# A minibinder on a bacterial glutathione S-transferase

The starting design was an 85-residue minibinder that laid two helices against a bacterial glutathione S-transferase. Structures and outcomes alike were computed, and none was measured.

Target sequence: MKLVIGNKNYSSWSLRPWLLLRQAGIDFEEVQVRLFTGSFAAEIARYSPAGKVPALVDGEVTVWDSLAICEYLAERFPEKNLWPAERAQRAVARAVCAEMHSGFGNLRSQLPMNVTAVLPGRGWNVAVQRDVERIAAIWEGLRQQHGANGPFLFGGFTVADAFFAPVVSRFATYGIHLPDDAEDAKAYADFMLALPAMQQWIAGAREERDFLADDEPYRLAPDRPDAIIINH

Starting binder: GLSEEIVKDLLRLMKFLVNLFKYYKNKYLKYGDKKYIEKFIELMKDLIKNNGFEEYFGSVEDTIDYLKYYENRDITEDDVEEIFR

This is the structural model for those sequences.
């Protein structure tokens, strides 16, 4: 089984299935295709009809799109319990994954994933904060409901945690503060950032050393972590 | 008066600025380098302008005085209405 991913520093969509596989203890071969290189289009075409990362190759089966990959894995490895077992909880888990997959446009566009950077004060605006408030409400509610059952959103680790993992990194990179009354959501963010698999991803991102200008709206070069956005 | 939505957005901005101020103040206190103060002022001006609130804020000095005052205090919608009246 192969998971085709982009740069670990930038590819939030790649992180979702990667974290799911690592945290669930599912063996896979990692195939990295560097984003926005001269060879990217040719390399990705070998694995993905959509021409995008991530893509999963499992024998004769190819699955693209981060949510579709996670659903495939949940069906393929039912013993890993990648969705909540109870039907109503599983419906909620899918709903919040779908909301994260298709929504939060201000957060996603203004705070592009950059797991190795420290850019406090960059990208934030009031529309971003409204997205943060909705995410915090989702996390706070689930942690209050399921906190006695374990440290993940639904107690045990599920696709929902994998889907929100890139948001945890975005909050860290850009200095985002959760609402004052979201204490359990803050604890969840700290817990997810500290996961060994999450730290493994970040360490791998540091080894890449690529600087992708299209994904770096807030700095001019890797040796200038504080660089001002000139064209605002 | 200010509309309810403007008050809420100014509250969001003030809370973000207070937290950013605390971050850079702690860097300055730890390392003694004025670049941290200069960086904060630059970021503060950009945040105020980029959110469309430049006309609501006075001088840099007055703004920083408000941030210092709320460093260890809750800031409310009523406070925002008083600050930006």
């Amino acid at each position: 089984m192969k998971l085709v991913i982009g740069n670990k520093n930038y590819s939030s969509w790649s992180l979702r299935p990667w974290l799911l596989l690592r945290q669930a203890g599912i063996d896979f071969e990692e195939v990295q295709v560097r984003l926005f290189t001269g060879s990217f289009a040719a390399e990705i075409a070998r694995y993905s009809p959509a021409g995008k990362v991530p893509a999963l190759v499992d024998g004769e089966v190819t699955v693209w799109d981060s949510l579709a990959i996670c659903e495939y894995l949940a069906e393929r490895f039912p013993e890993k319990n990648l969705w909540p077992a109870e039907r109503a909880q599983r419906a909620v888990a899918r709903a919040v994954c779908a909301e994260m997959h298709s929504g939060f446009g201000n957060l996603r566009s203004q705070l592009p994933m950059n797991v190795t950077a420290v850019l406090p004060g960059r990208g934030w605006n009031v529309a971003v904060q409204r997205d943060v408030e909705r995410i915090a409400a989702i996390w706070e509610g689930l942690r209050q409901q399921h906190g006695a059952n374990g440290p993940f959103l639904f107690g045990g680790f599920t696709v929902a945690d994998a889907f929100f993992a890139p948001v945890v990194s975005r909050f860290a990179t850009y200095g985002i503060h959760l609402p004052d009354d979201a204490e359990d959501a803050k604890a969840y963010a700290d817990f997810m950032l500290a996961l060994p698999a999450m730290q493994q991803w970040i360490a791998g991102a540091r080894e890449e050393r690529d600087f992708l200008a299209d994904d770096e709206p807030y700095r001019l070069a890797p040796d200038r972590p504080d660089a001002i956005i000139i064209n605002h | 008066g200010l509309s309810e939505e403007i008050v809420k957005d100014l509250l969001r901005l003030m809370k973000f600025l207070v937290n950013l101020f605390k971050y850079y103040k702690n860097k300055y206190l730890k390392y003694g380098d004025k670049k941290y103060i200069e960086k904060f002022i630059e970021l503060m001006k950009d945040l105020i302008k980029n959110n469309g609130f430049e006309e609501y804020f006075g001088s840099v000095e007055d703004t920083i005085d408000y941030l210092k005052y709320y460093e260890n205090r809750d800031i409310t919608e009523d406070d925002v209405e008083e600050i930006f009246r």

Along the binder's first helix, Leu13, Phe16, Leu20, Tyr23 and Tyr24 covered a target loop bearing Pro120, Gly121 and Trp124. Its Asp9, Arg12 and Lys15 formed salt bridges with the target's Arg130, Glu133 and Asp180, respectively. The second helix met the target from Arg122 to Val126.

Each variant was made from the best design so far, the incumbent, and compared with it. Mutations were always in the binder.

## Val126 and the neighbouring loop

The first variant had glutamate in place of Asp9, and its predicted effect was to reduce binding sharply. Aspartate had rested on the target's Val126 and paired with its Arg130, whereas the variant could not be placed with confidence. Since the charge was unchanged, side-chain length probably mattered.

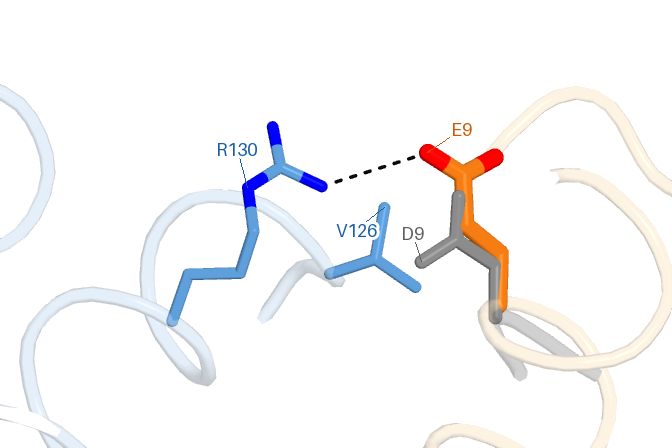
Glutamate in place of Asp9 near the target's Val126 and Arg130, with the old side chain gray, the new one orange and target residues blue, as in all close-ups. Only one of the repeated predictions is pictured each time, with dashes for its possible hydrogen bonds; a bond that most other predictions lack is treated as absent in the text.

Alanine in place of Phe53 made predicted binding much weaker. This loop residue had only grazed the target's Val126, so its contacts hardly explained why no reliable pose emerged. The ring may have supported the binder's own fold.

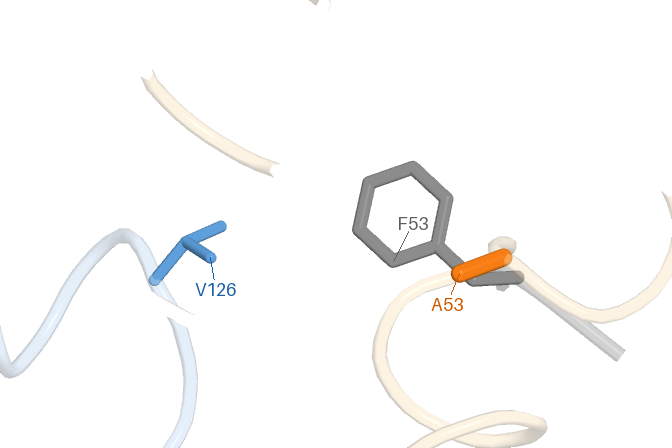
Alanine in place of Phe53, beside the target's Val126.

With glycine in place of Leu43 and tyrosine in place of Phe53, the modelled binder held on more loosely than the incumbent. Leu43 had lain against the target's Arg122, and neither new residue kept a steady contact. The binder's Leu20 also left the target's Gly121. Glycine tends to destabilize helices, but neither mutation could be blamed alone.

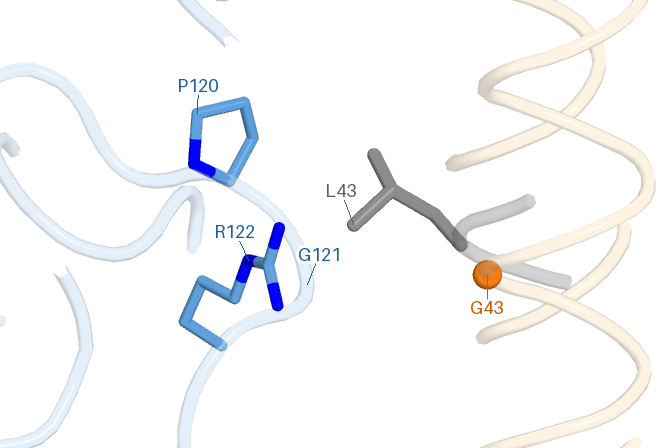
Glycine in place of Leu43, with the target's Pro120, Gly121 and Arg122.

## Trp124 and the polar rim

Next came aspartate in place of Phe16, which greatly diminished predicted binding. The ring had covered the target's Gly121 and Trp124, and the variant found no convincing pose. Burying a charge against that largely nonpolar surface was probably costly.

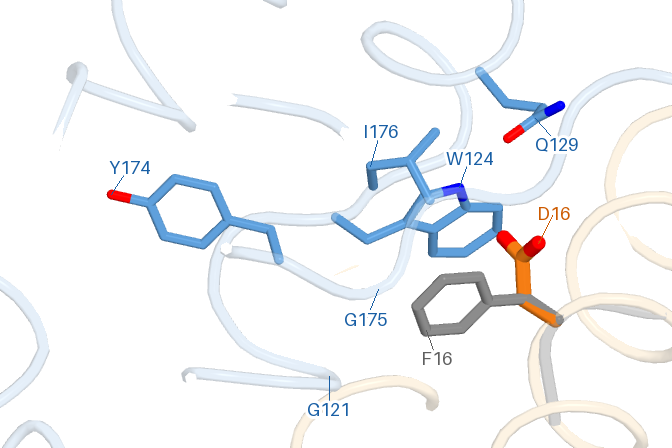
Aspartate in place of Phe16, laid onto the earlier pose near the target's Gly121 and Trp124.

A variant with histidine in place of Arg12 and leucine in place of Phe53 was predicted to lose heavily to the incumbent. Arginine had stretched across the target's Trp124, Gln129 and Arg130 and formed a salt bridge with Glu133. Histidine, shorter and mostly neutral, lost Arg130 and offered Glu133 only a hydrogen bond. Leu53 had no steady target contact, and either mutation could have contributed.

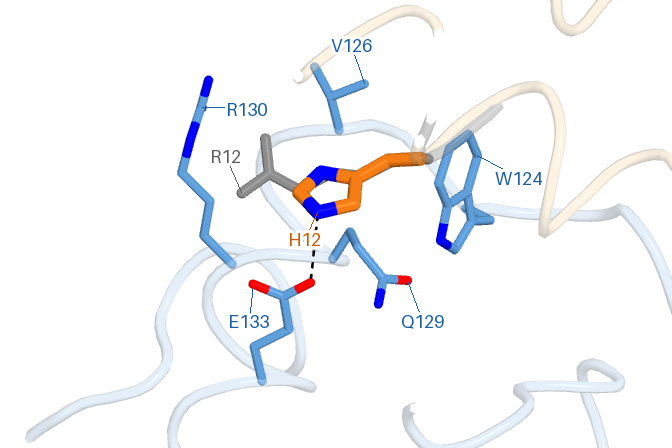
Histidine in place of Arg12, among the target's Trp124, Gln129, Arg130 and Glu133.

Leucine in place of Phe16 cut computed binding severely. No dependable pose replaced the one in which the ring met the target's Gly121 and Trp124. Being hydrophobic was apparently not enough here.

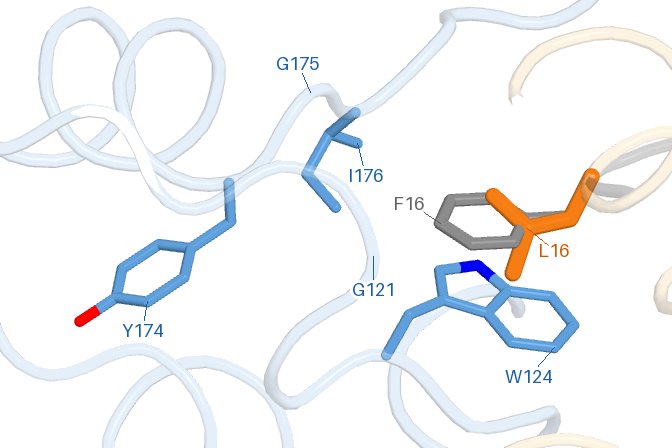
Leucine in place of Phe16, laid onto the earlier pose near the target's Gly121 and Trp124.

Tyrosine in place of Lys15 made expected binding far weaker. Lysine had paired with the target's Asp180, which a neutral ring could not do in the same way, and the pose became uncertain. The positive charge may have been especially useful because the binder's Asp74 also lay near Asp180.

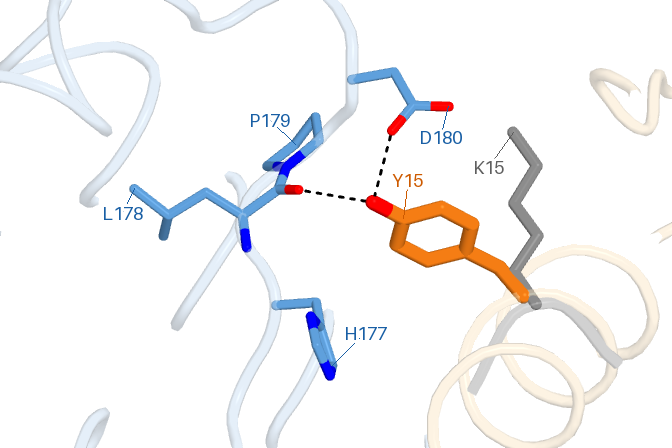
Tyrosine in place of Lys15, near the target's His177 and Asp180.

With histidine in place of Asn51, the binder was predicted to hold on much more loosely. Asparagine had nestled against the target's Asn125 and hydrogen-bonded to the backbone of Val126. The variant had no reliable placement, perhaps because a ring could not reproduce that geometry.

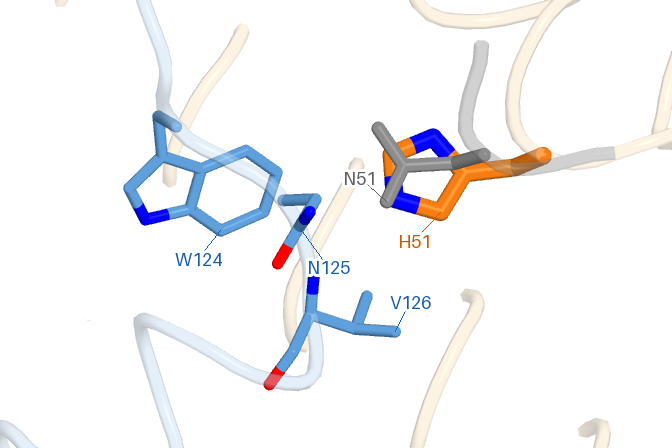
Histidine in place of Asn51, beside the target's Trp124, Asn125 and Val126.

The next variant combined tryptophan in place of Phe16 with glutamine in place of Leu43, and modelled binding was diminished. The pose shifted. The larger ring kept the target's Trp124 but traded Gly121 for His177, while Gln43 left Arg122 and just brushed Ile229. The binder's Leu20 came off the target's Pro120 and Gly121. Extra bulk may have displaced the helix, though the mutations were not separated.

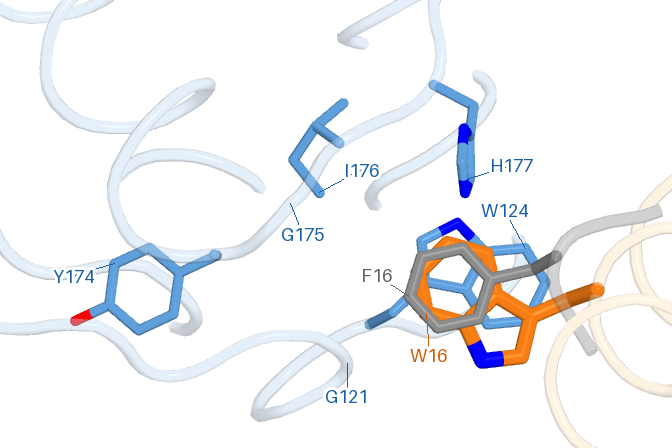
Tryptophan in place of Phe16, with the target's Gly121, Trp124 and His177.

## The two helices and the Pro120 turn

Leucine in place of Val7 likely lost to the incumbent on predicted binding. Neither side chain touched the target steadily, so the contacts offered no explanation.

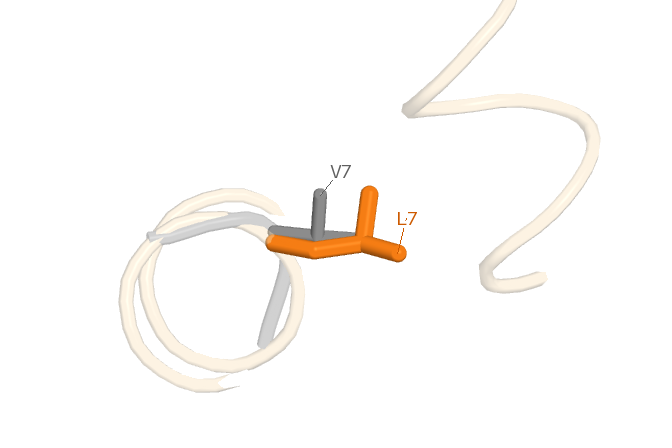
Leucine in place of Val7, with no target residue close enough to draw.

Leucine in place of Asn51 reduced computed binding. The binder adopted a different pose, with this position on the target's Pro196 instead of Asn125 and Val126. Leucine's side chain cannot form hydrogen bonds, so this result, like that with histidine, suggested that the small amide helped fix the binder's position.

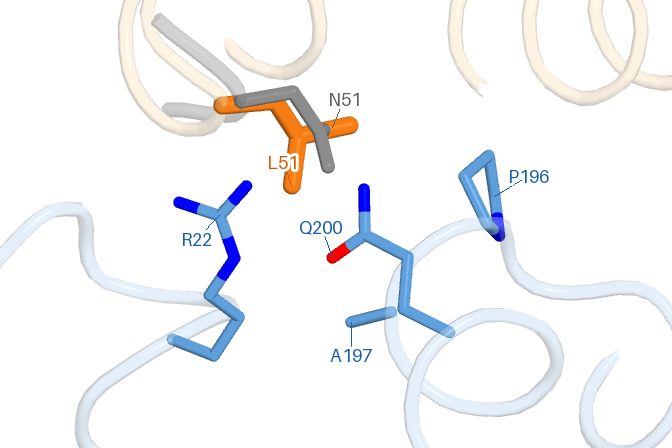
Leucine in place of Asn51, with the old binder laid onto the new pose near the target's Arg22, Pro196, Ala197 and Gln200.

Isoleucine in place of Tyr24 made predicted binding much weaker. Tyrosine had rested on the target's Pro120, and the variant yielded no trustworthy pose. Aromatic faces stack well on proline, and a shorter, branched side chain probably could not substitute.

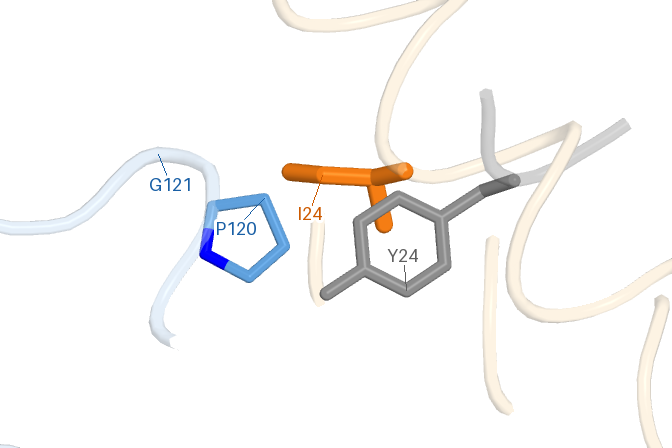
Isoleucine in place of Tyr24, laid onto the earlier pose beside the target's Pro120 and Gly121.

With valine in place of Phe16, the binder was expected to hold on more loosely. Valine still met the target's Trp124 but lost Gly121, despite new contacts from the binder's Glu5 to Arg130 and from its Leu43 to Gly121. Phenylalanine seemed to fit this site best, although the contacts did not explain why valine cost less than leucine.

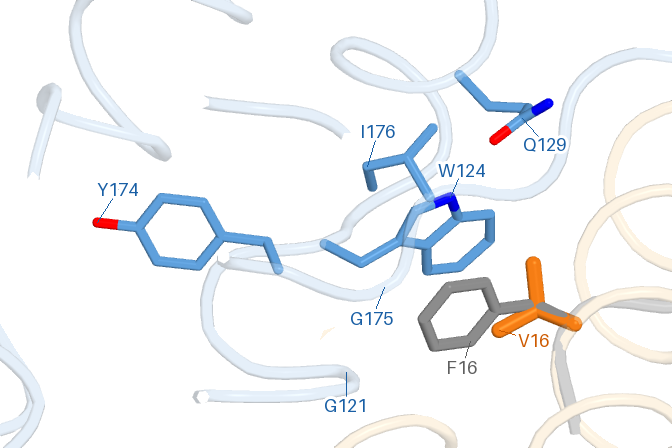
Valine in place of Phe16, near the target's Gly121 and Trp124.

Then came glutamine in place of Leu20, which greatly enhanced predicted binding and gave a new incumbent. Leucine had packed against the target's Pro120 and Gly121, while glutamine only skimmed those residues and Gly175. The binder's Leu43 moved from the target's Arg122 to Gly121, its Lys39 no longer sat near the like-charged Arg122, and its Arg12 packed against Glu133. Relief of repulsion may have helped, but glutamine's own contacts did not account for the gain.

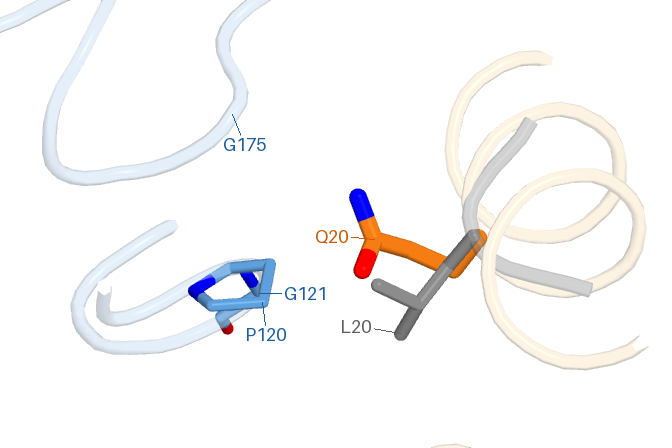
Glutamine in place of Leu20, with the target's Pro120, Gly121 and Gly175.

## The flanking arginines and the surface between them

On that background, valine in place of both Asp9 and Phe53 was predicted to lose by a wide margin. The mutations removed the charge that paired with the target's Arg130 and the ring that grazed Val126, and no credible pose remained. Each position had been sensitive alone, so the blame could not be divided.

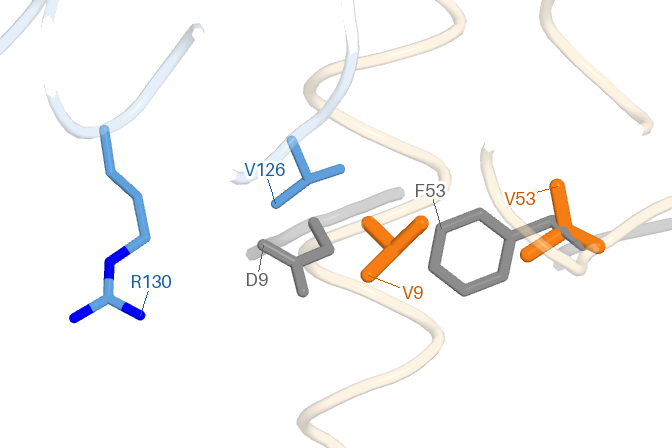
Valine in place of Asp9 and Phe53, near the target's Val126 and Arg130.

Phenylalanine in place of Tyr24 improved predicted binding and was carried forward. In the incumbent, tyrosine had been only lightly touching the target's Pro120, whereas phenylalanine packed against it. The binder's Gln20 gained packing on the target's Gly121 and a hydrogen bond to the backbone of Gly175, and its Asp46 paired with Arg122. Given the isoleucine result, the ring seemed to matter and the hydroxyl to be dispensable.

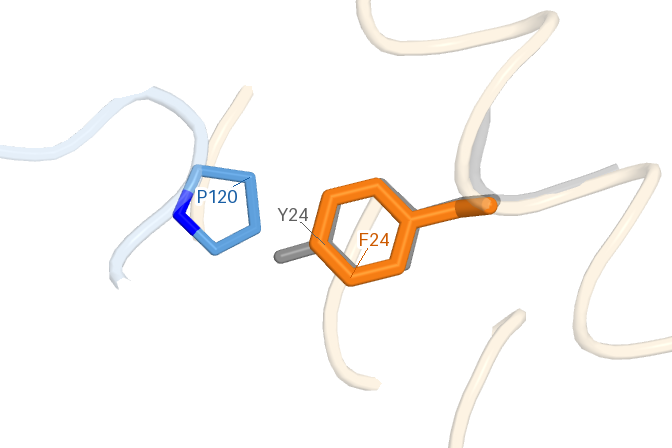
Phenylalanine in place of Tyr24, beside the target's Pro120.

Leucine in place of Gln20, together with glutamate in place of Lys39, made computed binding stronger, and this variant became the incumbent. Position 20 exchanged hydrogen bonds to the target's Gly121 and Gly175 backbone for packing on Pro120 and Gly121. Lys39 had lacked a steady contact, but Glu39 formed a salt bridge with the target's Arg122 as the binder's Asp46 lost its own. Charge matching was a plausible contributor, although neither mutation was isolated on this background.

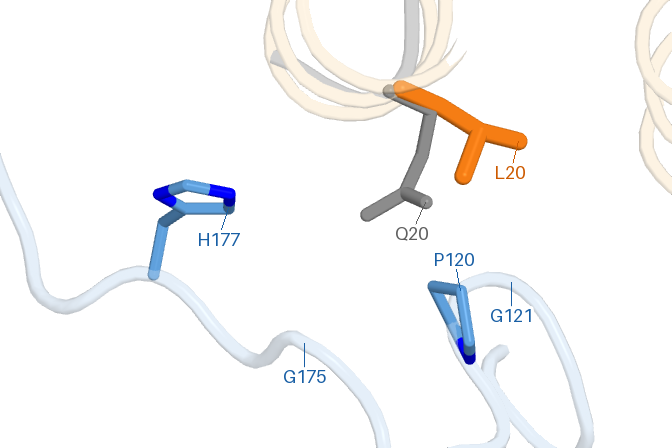
Leucine in place of Gln20, with the target's Pro120, Gly121, Gly175 and His177.

With leucine in place of Val7, now on this background, the modelled binder held on about as tightly as the incumbent, which was retained. Again, neither residue had a steady target contact, leaving the difference from the earlier result unexplained.

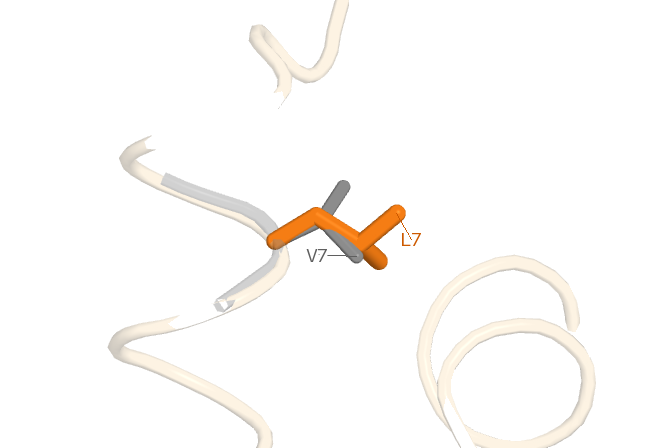
Leucine in place of Val7 on this background, with no target residue near enough to show.

## The interface as a whole

The best design differed from the start only by phenylalanine in place of Tyr24 and glutamate in place of Lys39. It had a confidently modelled interface and far stronger predicted binding.

Final binder: GLSEEIVKDLLRLMKFLVNLFKYFKNKYLKYGDKKYIEEFIELMKDLIKNNGFEEYFGSVEDTIDYLKYYENRDITEDDVEEIFR

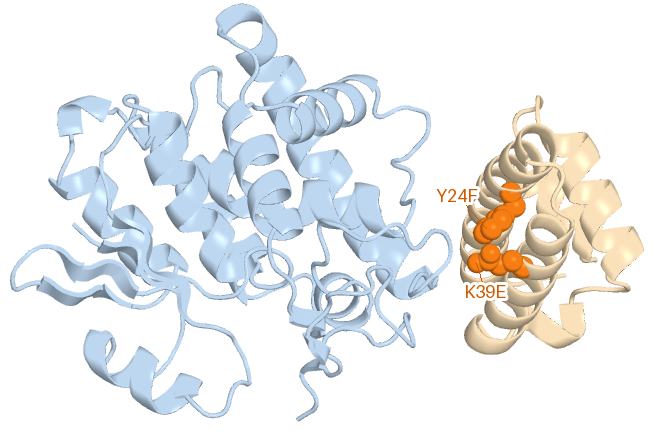
The final complex, with the target pale blue, the binder pale orange and the side chains that differ from the start as orange spheres.

The predictions favored a nonpolar centre, with the binder's Phe16, Leu13 and Leu47 on the target's Trp124, and its Tyr23 and Phe24 on Pro120. Position 20 accommodated glutamine or leucine, depending on the background. Around that centre, they favored the binder's short Asp9 opposite the target's Arg130, Lys15 opposite Asp180, and Asn51 at the Val126 backbone. Arg12 opposite Glu133, and Glu39 and Leu43 beside Arg122, also belonged to the best interface, though they were tested only in paired mutations.

The changes to avoid were lengthening Asp9, removing the charge at 15, replacing Phe16 or Asn51, and losing the ring at 24. Even Phe53, which scarcely reached the target, was best left alone.